Editing a nanobody against a Serratia leucine rich repeat variant

The target is a leucine rich repeat variant from Serratia: MINSAKEFITLRESDNPDDYHRAIHEDIHADVWDDVIDNHPDMKVWIIANKNVPLRILKKLVNDQNKDVRFSIAMKRKLDFDLFDKLASDEDYSVRLCIARNKKVPTEILKKLSNDHEETIREVANQKLGN

The binder starts as this nanobody, numbered sequentially along its chain: QVQLQESGGGLVQAGGSLRLSCAASGRTLFISAMGWFRQAPGKEREFVAAIKLRSGSTKYVDSVKGRFTISRDNSKNTVYLEMNSLKPEDTAVYYCGALLLNEENTVDPDEYFYWGQGTQVTVSS

Folding the sequences together gives this model.
């Protein structure tokens, strides 16, 4: 278990493959999630990449000003419908395309994206819908 | 958005060598691994080689081990595939793929988010 923001950052910045795997796969103590997102904004993308990221952290960050943070959320397969819906309406093209490509995207969200103003997003959504 | 541009394909006689390049541009911050896949006519896309960009760790399909070498130049966001002792069965379109964030399952093409347009490699007997 990762027990501090310093420990997480050390593991993520390590060149040792075992440390990098720990940063992605190990459980993170509940207080550490909030410490990283509040005090280490450059690590938001990387703590979201941890496979144990709680849904509440994704919801806390879904409106982040940094599109790279929102993009990293859009990559997660454990999104609920509200997160899919919010990110499918994101101003950033790459975030919306990421949702269209997400393996867990709900059909209703694909129907919304089939009307997106960007042709590439409409094409991906329609292909998945069978249109 | 990430764009991948392959180069270095061509026609070569059996026993010959080619060097493929794949340059990544755009939102490259998230790229954790890059891989080479190949597709012969009438066949599915097959894993060839992958490299993890942070560690340099590599993986190869058995049929190319000892003949092909994948390498990286992180300063140029580019990976290379040195192909030696080429055989007619190596003939295919070679695609570069980018795996984002997590570097697990580098052999599974379904895990790759971005792909290049491909470069033809033809090995004549």
């Amino acid at each position: 278990m990762i027990n501090s923001a310093k420990e997480f950052i050390t593991l993520r910045e390590s060149d040792n493959p075992d440390d990098y795997h720990r940063a992605i796969h190990e459980d993170i103590h509940a207080d550490v999630w909030d410490d990283v997102i509040d005090n280490h904004p450059d690590m938001k993308v990387w703590i979201i990449a941890n496979k144990n990221v709680p849904l509440r952290i994704l919801k806390k960050l879904v409106n982040d000003q940094n599109k790279d943070v929102r993009f990293s959320i859009a990559m997660k397969r454990k999104l609920d419908f509200d997160l899919f819906d919010k990110l499918a309406s994101d101003e950033d093209y790459s975030v919306r395309l990421c949702i269209a490509r997400n393996k867990k995207v709900p059909t209703e969200i694909l129907k919304k994206l089939s009307n997106d103003h960007e042709e590439t997003i409409r094409e991906v959504a329609n292909q998945k819908l069978g249109n | 958005q990430v764009q991948l541009q392959e180069s270095g394909g061509g026609l070569v006689q059996a026993g010959g060598s080619l060097r493929l390049s794949c340059a990544a541009s755009g939102r490259t911050l998230f790229i954790s691994a890059m891989g080479w896949f190949r597709q012969a006519p009438g066949k599915e896309r097959e894993f060839v080689a992958a490299i993890k960009l942070r560690s340099g760790s590599t993986k190869y399909v058995d049929s190319v081990k000892g003949r092909f070498t994948i390498s990286r130049d992180n300063s140029k966001n580019t990976v290379y595939l040195e192909m030696n002792s080429l055989k007619p069965e190596d003939t295919a379109v070679y695609y570069c793929g980018a795996l984002l964030l997590n570097e697990e399952n580098t052999v599974d093409p379904d895990e790759y988010f971005y792909w290049g347009q491909g470069t033809q490699v033809t090995v004549s007997s």

Every structure and binding outcome here is computed rather than measured.

Problem 1. Could D110->Y and F113->G, both in CDR3, give the binder a tighter hold on the target?

Solution. No, the predicted hold is looser, and the starting design remains the baseline. Binder F113 rests against target M75, C98 and R101, while D110 only grazes target K103. The variant cannot be placed reliably, but glycine plausibly leaves a gap where the ring sat.

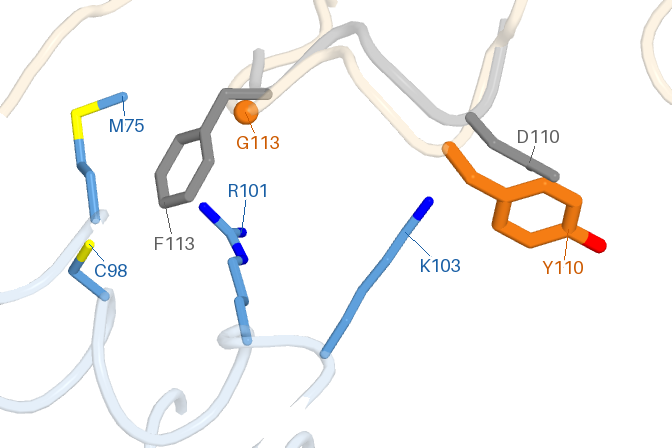
Binder edits F113->G and D110->Y, with old side chains gray, new ones orange, and target M75, C98, R101 and K103 blue. Dashes in these pictures mark polar contacts in a single prediction; a bond that most other predictions lack is treated as absent in the text.

Problem 2. Give me a call on R27->I in CDR1 with F113->L in CDR3: keep, cut, or indifferent?

Solution. Cut; predicted binding worsens. Isoleucine cannot reproduce the salt bridges from binder R27 to target D68 and D92, and leucine offers less surface than the F113 ring. Either could matter, though the new pose is too uncertain to read.

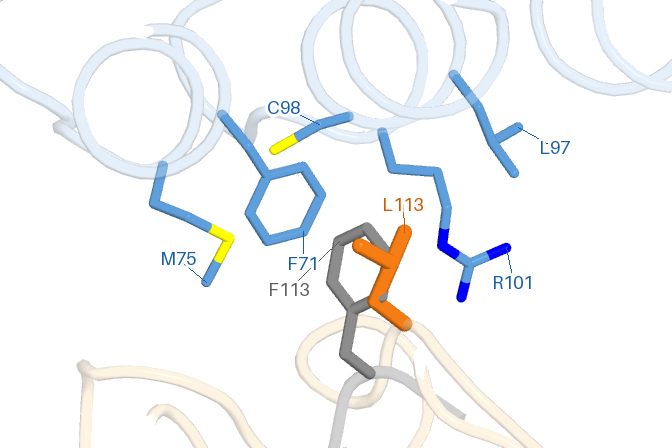
Binder edit F113->L beside target F71, M75, C98 and R101.

Problem 3. Summarise the binding consequence of F30->D in CDR1 with L100->A in CDR3.

Solution. Greatly reduced binding is predicted, so the baseline stands. Binder F30 lies against target V45, D68 and F71, and binder L100 against target F71 and M75. No dependable pose emerges. The edits probably strip away hydrophobic contact while bringing a negative charge near target D68.

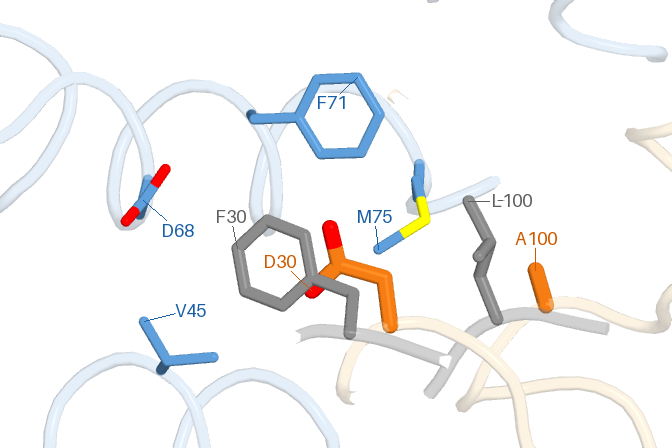
Binder edits F30->D and L100->A with target V45, D68, F71 and M75.

Problem 4. True or false: L101->F and N102->A in CDR3 would cost the binder some of its binding.

Solution. False; it gains predicted binding, and both edits join the baseline. Binder F101 keeps the leucine's contacts with target S72 and M75 and also reaches V45 and F71. Binder N102 only brushes the target, whereas A102 settles against target I24 and A49 and hydrogen-bonds to K51 through its backbone.

Elsewhere, binder F30 trades target F71 for W46, and binder F113 gains a backbone hydrogen bond to target R101. A large ring beside a small side chain seems to suit this largely nonpolar surface, though neither edit earns the credit alone.

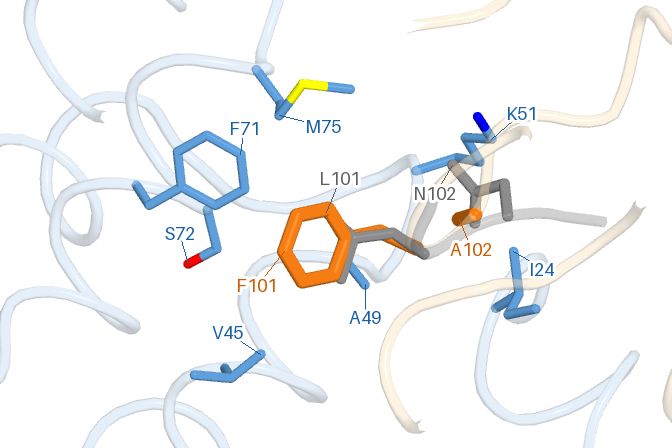
Binder edits L101->F and N102->A with target I24, V45, A49, F71 and M75.

Problem 5. Could D110->S and F113->Y in CDR3 tighten the binder's hold?

Solution. Yes, a tighter hold is predicted, and both edits carry forward. Where binder D110 simply leans on target K103, S110 hydrogen-bonds to it through backbone and side chain. Binder Y113 matches the phenylalanine's contacts with target F71, M75, C98 and R101. The new bonds may explain the gain, but this round cannot separate the edits.

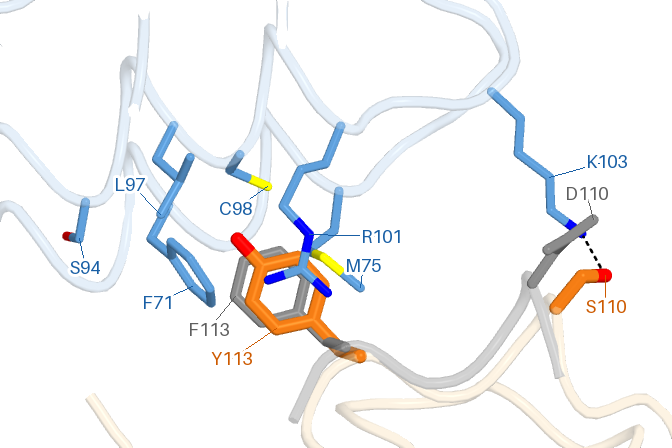
Binder edits F113->Y and D110->S with target F71, M75, C98, R101 and K103.

Problem 6. Keep, cut, or indifferent: what is your call on L100->P and E111->V in CDR3?

Solution. Cut; modelled binding worsens sharply. Binder L100 touches target F71 and M75, and binder E111 forms salt bridges with target R77 and K103. The variant has no trustworthy pose, but valine cannot pair with those charges, and proline may distort the loop.

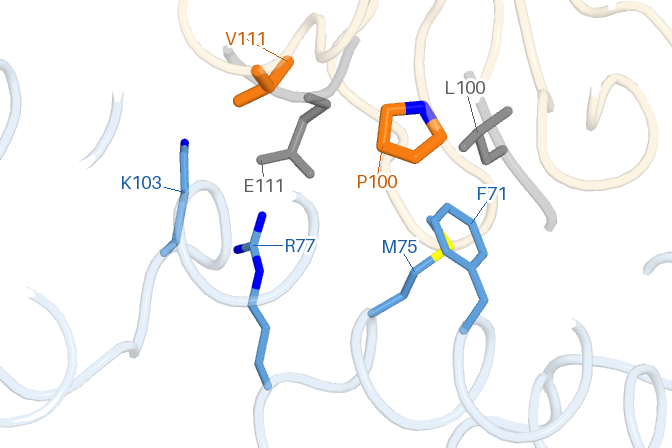
Binder edits L100->P and E111->V with target F71, M75, R77 and K103.

Problem 7. Summarise what R54->Y in CDR2 and Y113->F in CDR3 do to binding.

Solution. Predicted binding is much reduced, and neither edit stays. Binder R54 hydrogen-bonds to the backbone of target R12, E13 and S14, at a helix end; tyrosine keeps only the contact with target Y20. Binder F113 loses target F71 and M75, and binder F101 loses target V45 and F71. New hydrogen bonds from framework Q1 to target Y93 and S94 apparently cannot compensate.

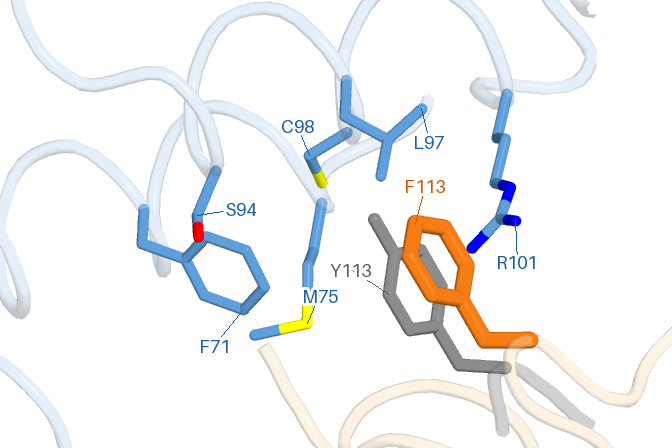
Binder edit Y113->F beside target F71, M75, C98 and R101.

Problem 8. True or false: the CDR3 reversions F101->L and Y113->F would cost some binding.

Solution. True, much of the predicted binding is lost, so the baseline holds. Binder L101 touches only target W46, giving up V45, F71, S72 and M75. Binder F113 exchanges target F71 and M75 for L97, and binder A102 leaves target I24 and A49. Much of the loop appears to sit less snugly.

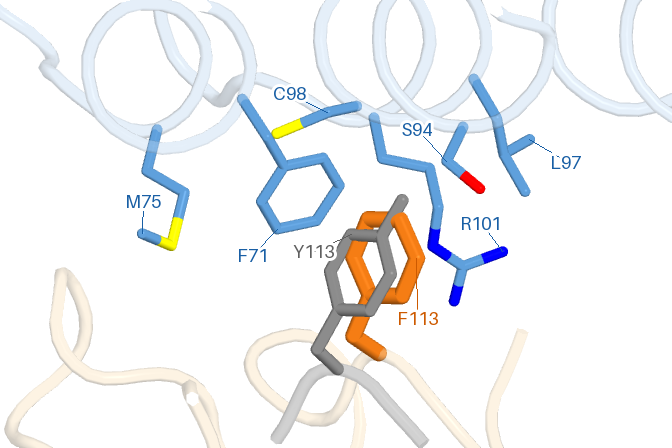
Binder edit Y113->F with target F71, M75, L97 and C98.

Problem 9. Could R54->T in CDR2 with F101->L in CDR3 give a tighter hold?

Solution. No, the computed hold is far looser, and both are dropped. Binder T54 still meets target Y20 but lacks arginine's bonds to the target backbone. Binder L101 again shifts to target W46, and its neighbour A102 again loses its nonpolar contacts. The repeat suggests that the F101 ring helps seat CDR3.

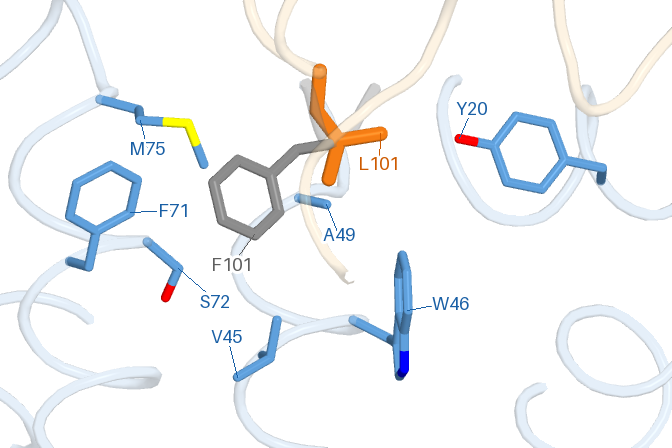
Binder edit F101->L among target V45, W46, F71, S72 and M75.

Problem 10. Give me a call on R27->D and L29->R in CDR1: keep, cut, or indifferent?

Solution. Keep; predicted binding improves, making this the baseline. Binder L29 hardly reaches target W46, whereas R29 takes over the salt bridge to target D68 from R27. Binder E103 also gains a salt bridge to target K51. Binder D27 sits near the like charge of target D68, so the gain may come despite some repulsion.

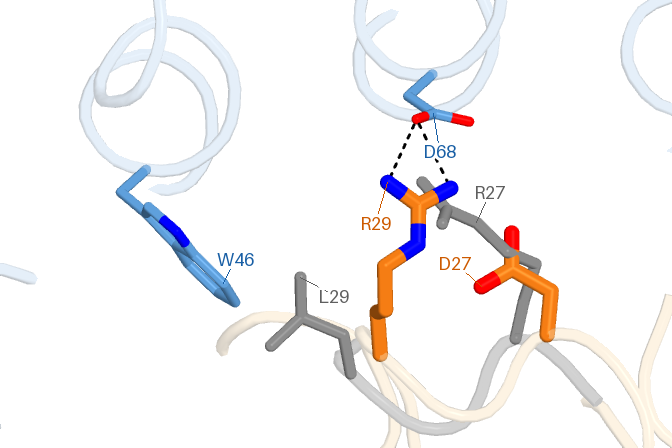
Binder edits R27->D and L29->R with target W46 and D68.

Problem 11. Summarise the binding consequence of R54->F in CDR2 with S110->E in CDR3.

Solution. Reduced binding is expected, and the baseline is unchanged. Binder F54 touches target D15 and Y20, but its ring cannot donate arginine's hydrogen bonds. Binder E110, despite its complementary charge, only skims target K103, where serine hydrogen-bonds. Lost polar contacts at both sites are a likely cause.

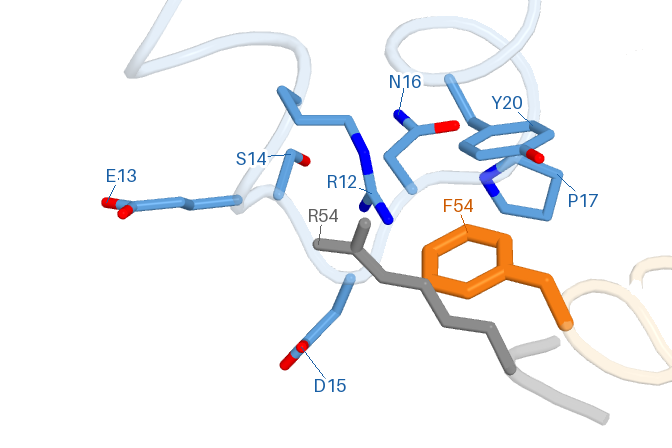
Binder edit R54->F near target R12, E13, S14, D15 and Y20.

Problem 12. True or false: R54->F in CDR2 with E104->W in CDR3 would weaken binding.

Solution. True, the predicted loss is large, and the pair is discarded. Binder F54 again forfeits the bonds to the target backbone. Binder W104 lies against target I24, H25 and K51 without glutamate's hydrogen bonds to H21 and H25, and binder A102 loses target A49. The steeper fall than in round 11 suggests that, alongside F54, this bulky ring costs more than S110->E.

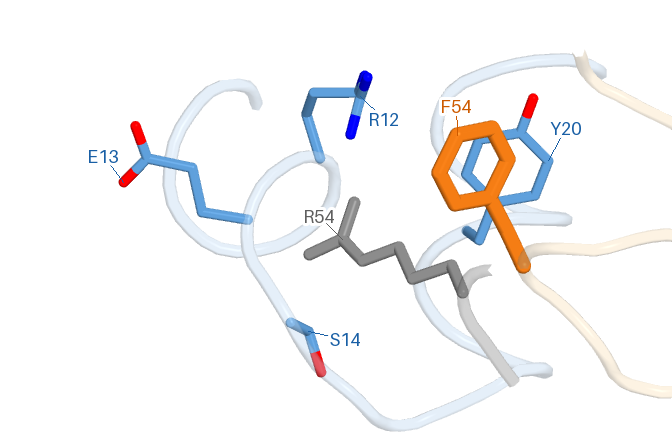
Binder edit R54->F with target R12, E13, S14 and Y20.

Problem 13. Could R54->L in CDR2 and Y113->F in CDR3 strengthen the binder's hold?

Solution. No, the modelled hold is far looser, so the baseline stays. Binder L54 retains target Y20 but none of the backbone bonds. Binder F113 swaps target M75 for L97, and binder E103 loses its salt bridge to target K51. Nonpolar contact seems a poor substitute for arginine's bonds, though both edits may contribute.

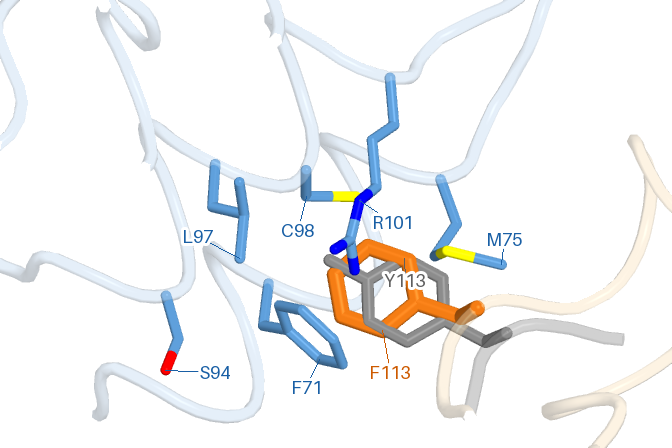
Binder edit Y113->F near target M75, L97, C98 and R101.

Problem 14. What is your call on S55->I in CDR2 with Y113->Q in CDR3: keep, cut, or indifferent?

Solution. Cut; predicted binding worsens greatly. Binder I55 keeps target P17 but loses serine's hydrogen bonds to Y20. Binder Q113 retains target M75 and the backbone bond to R101, yet no longer covers F71 or C98. A new salt bridge from binder D108 to target K103 appears insufficient to offset this.

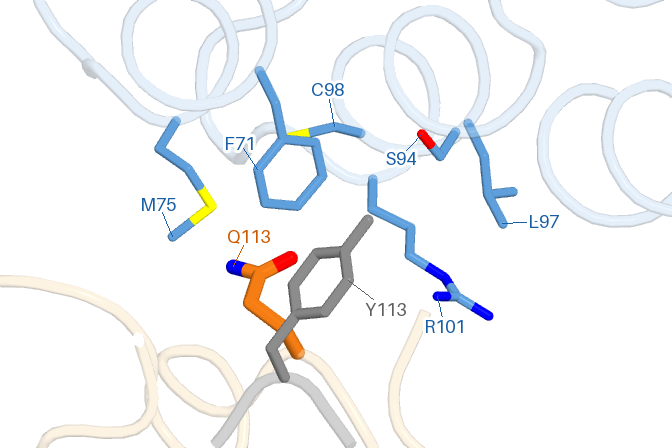
Binder edit Y113->Q beside target F71, M75, C98 and R101.

Problem 15. Summarise how the CDR3 reversions A102->N and Y113->F affect binding.

Solution. Computed binding is reduced, and neither is kept. Binder N102 touches target I24 but not A49. Binder F113 loses target F71 and the backbone bond to R101, while binder E103 trades its salt bridge to target K51 for contact with Y20. The loop seems to fit less closely, through either edit or both.

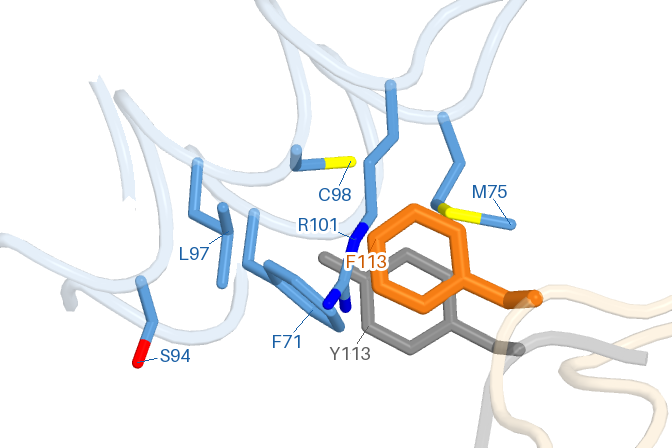
Binder edit Y113->F among target F71, M75, C98 and R101.

The best design is the baseline from round 10, predicted to bind far better than the start and modelled with a confident interface. It carries R27->D, L29->R, L101->F, N102->A, D110->S and F113->Y.

Its sequence is: QVQLQESGGGLVQAGGSLRLSCAASGDTRFISAMGWFRQAPGKEREFVAAIKLRSGSTKYVDSVKGRFTISRDNSKNTVYLEMNSLKPEDTAVYYCGALLFAEENTVDPSEYYYWGQGTQVTVSS

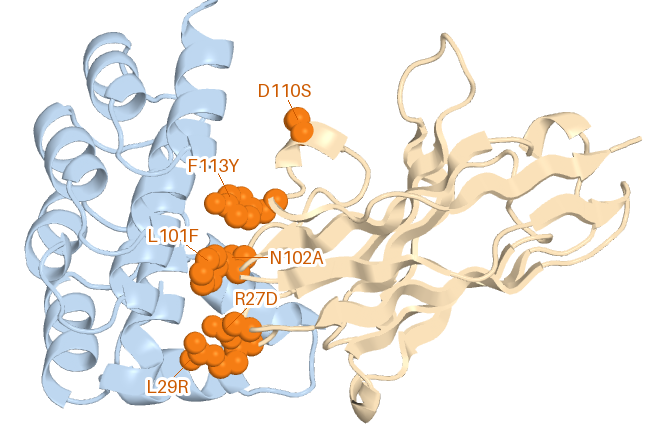
The final complex, with the target pale blue, the binder pale orange, and side chains that differ from the start as orange spheres.

The predictions favor a binder whose CDR3 covers the surface around target F71 and M75: hydrophobic L100, aromatic F101 and Y113, and a small A102 against target I24 and A49. Binder F30 extends this cover to target V45 and W46. Tyrosine is favored at binder position 113, although no hydroxyl contact explains why.

Around that core, they favor matched polar partners. Binder R54 bonds to the target backbone from R12 to S14, and the binder's small S55 and S110 bond to target Y20 and K103. Binder R29 pairs with target D68, and the binder's glutamates supply the rest: E103 to target K51, E104 to target H21 and H25, and E111 to target R77 and K103.

They disfavor replacing binder R54 with an uncharged residue, shrinking the core rings, putting charge or proline into the core, and trading the surrounding hydrogen bonds and salt bridges for hydrophobic bulk. Because every round pairs its edits, each single-position preference remains an inference.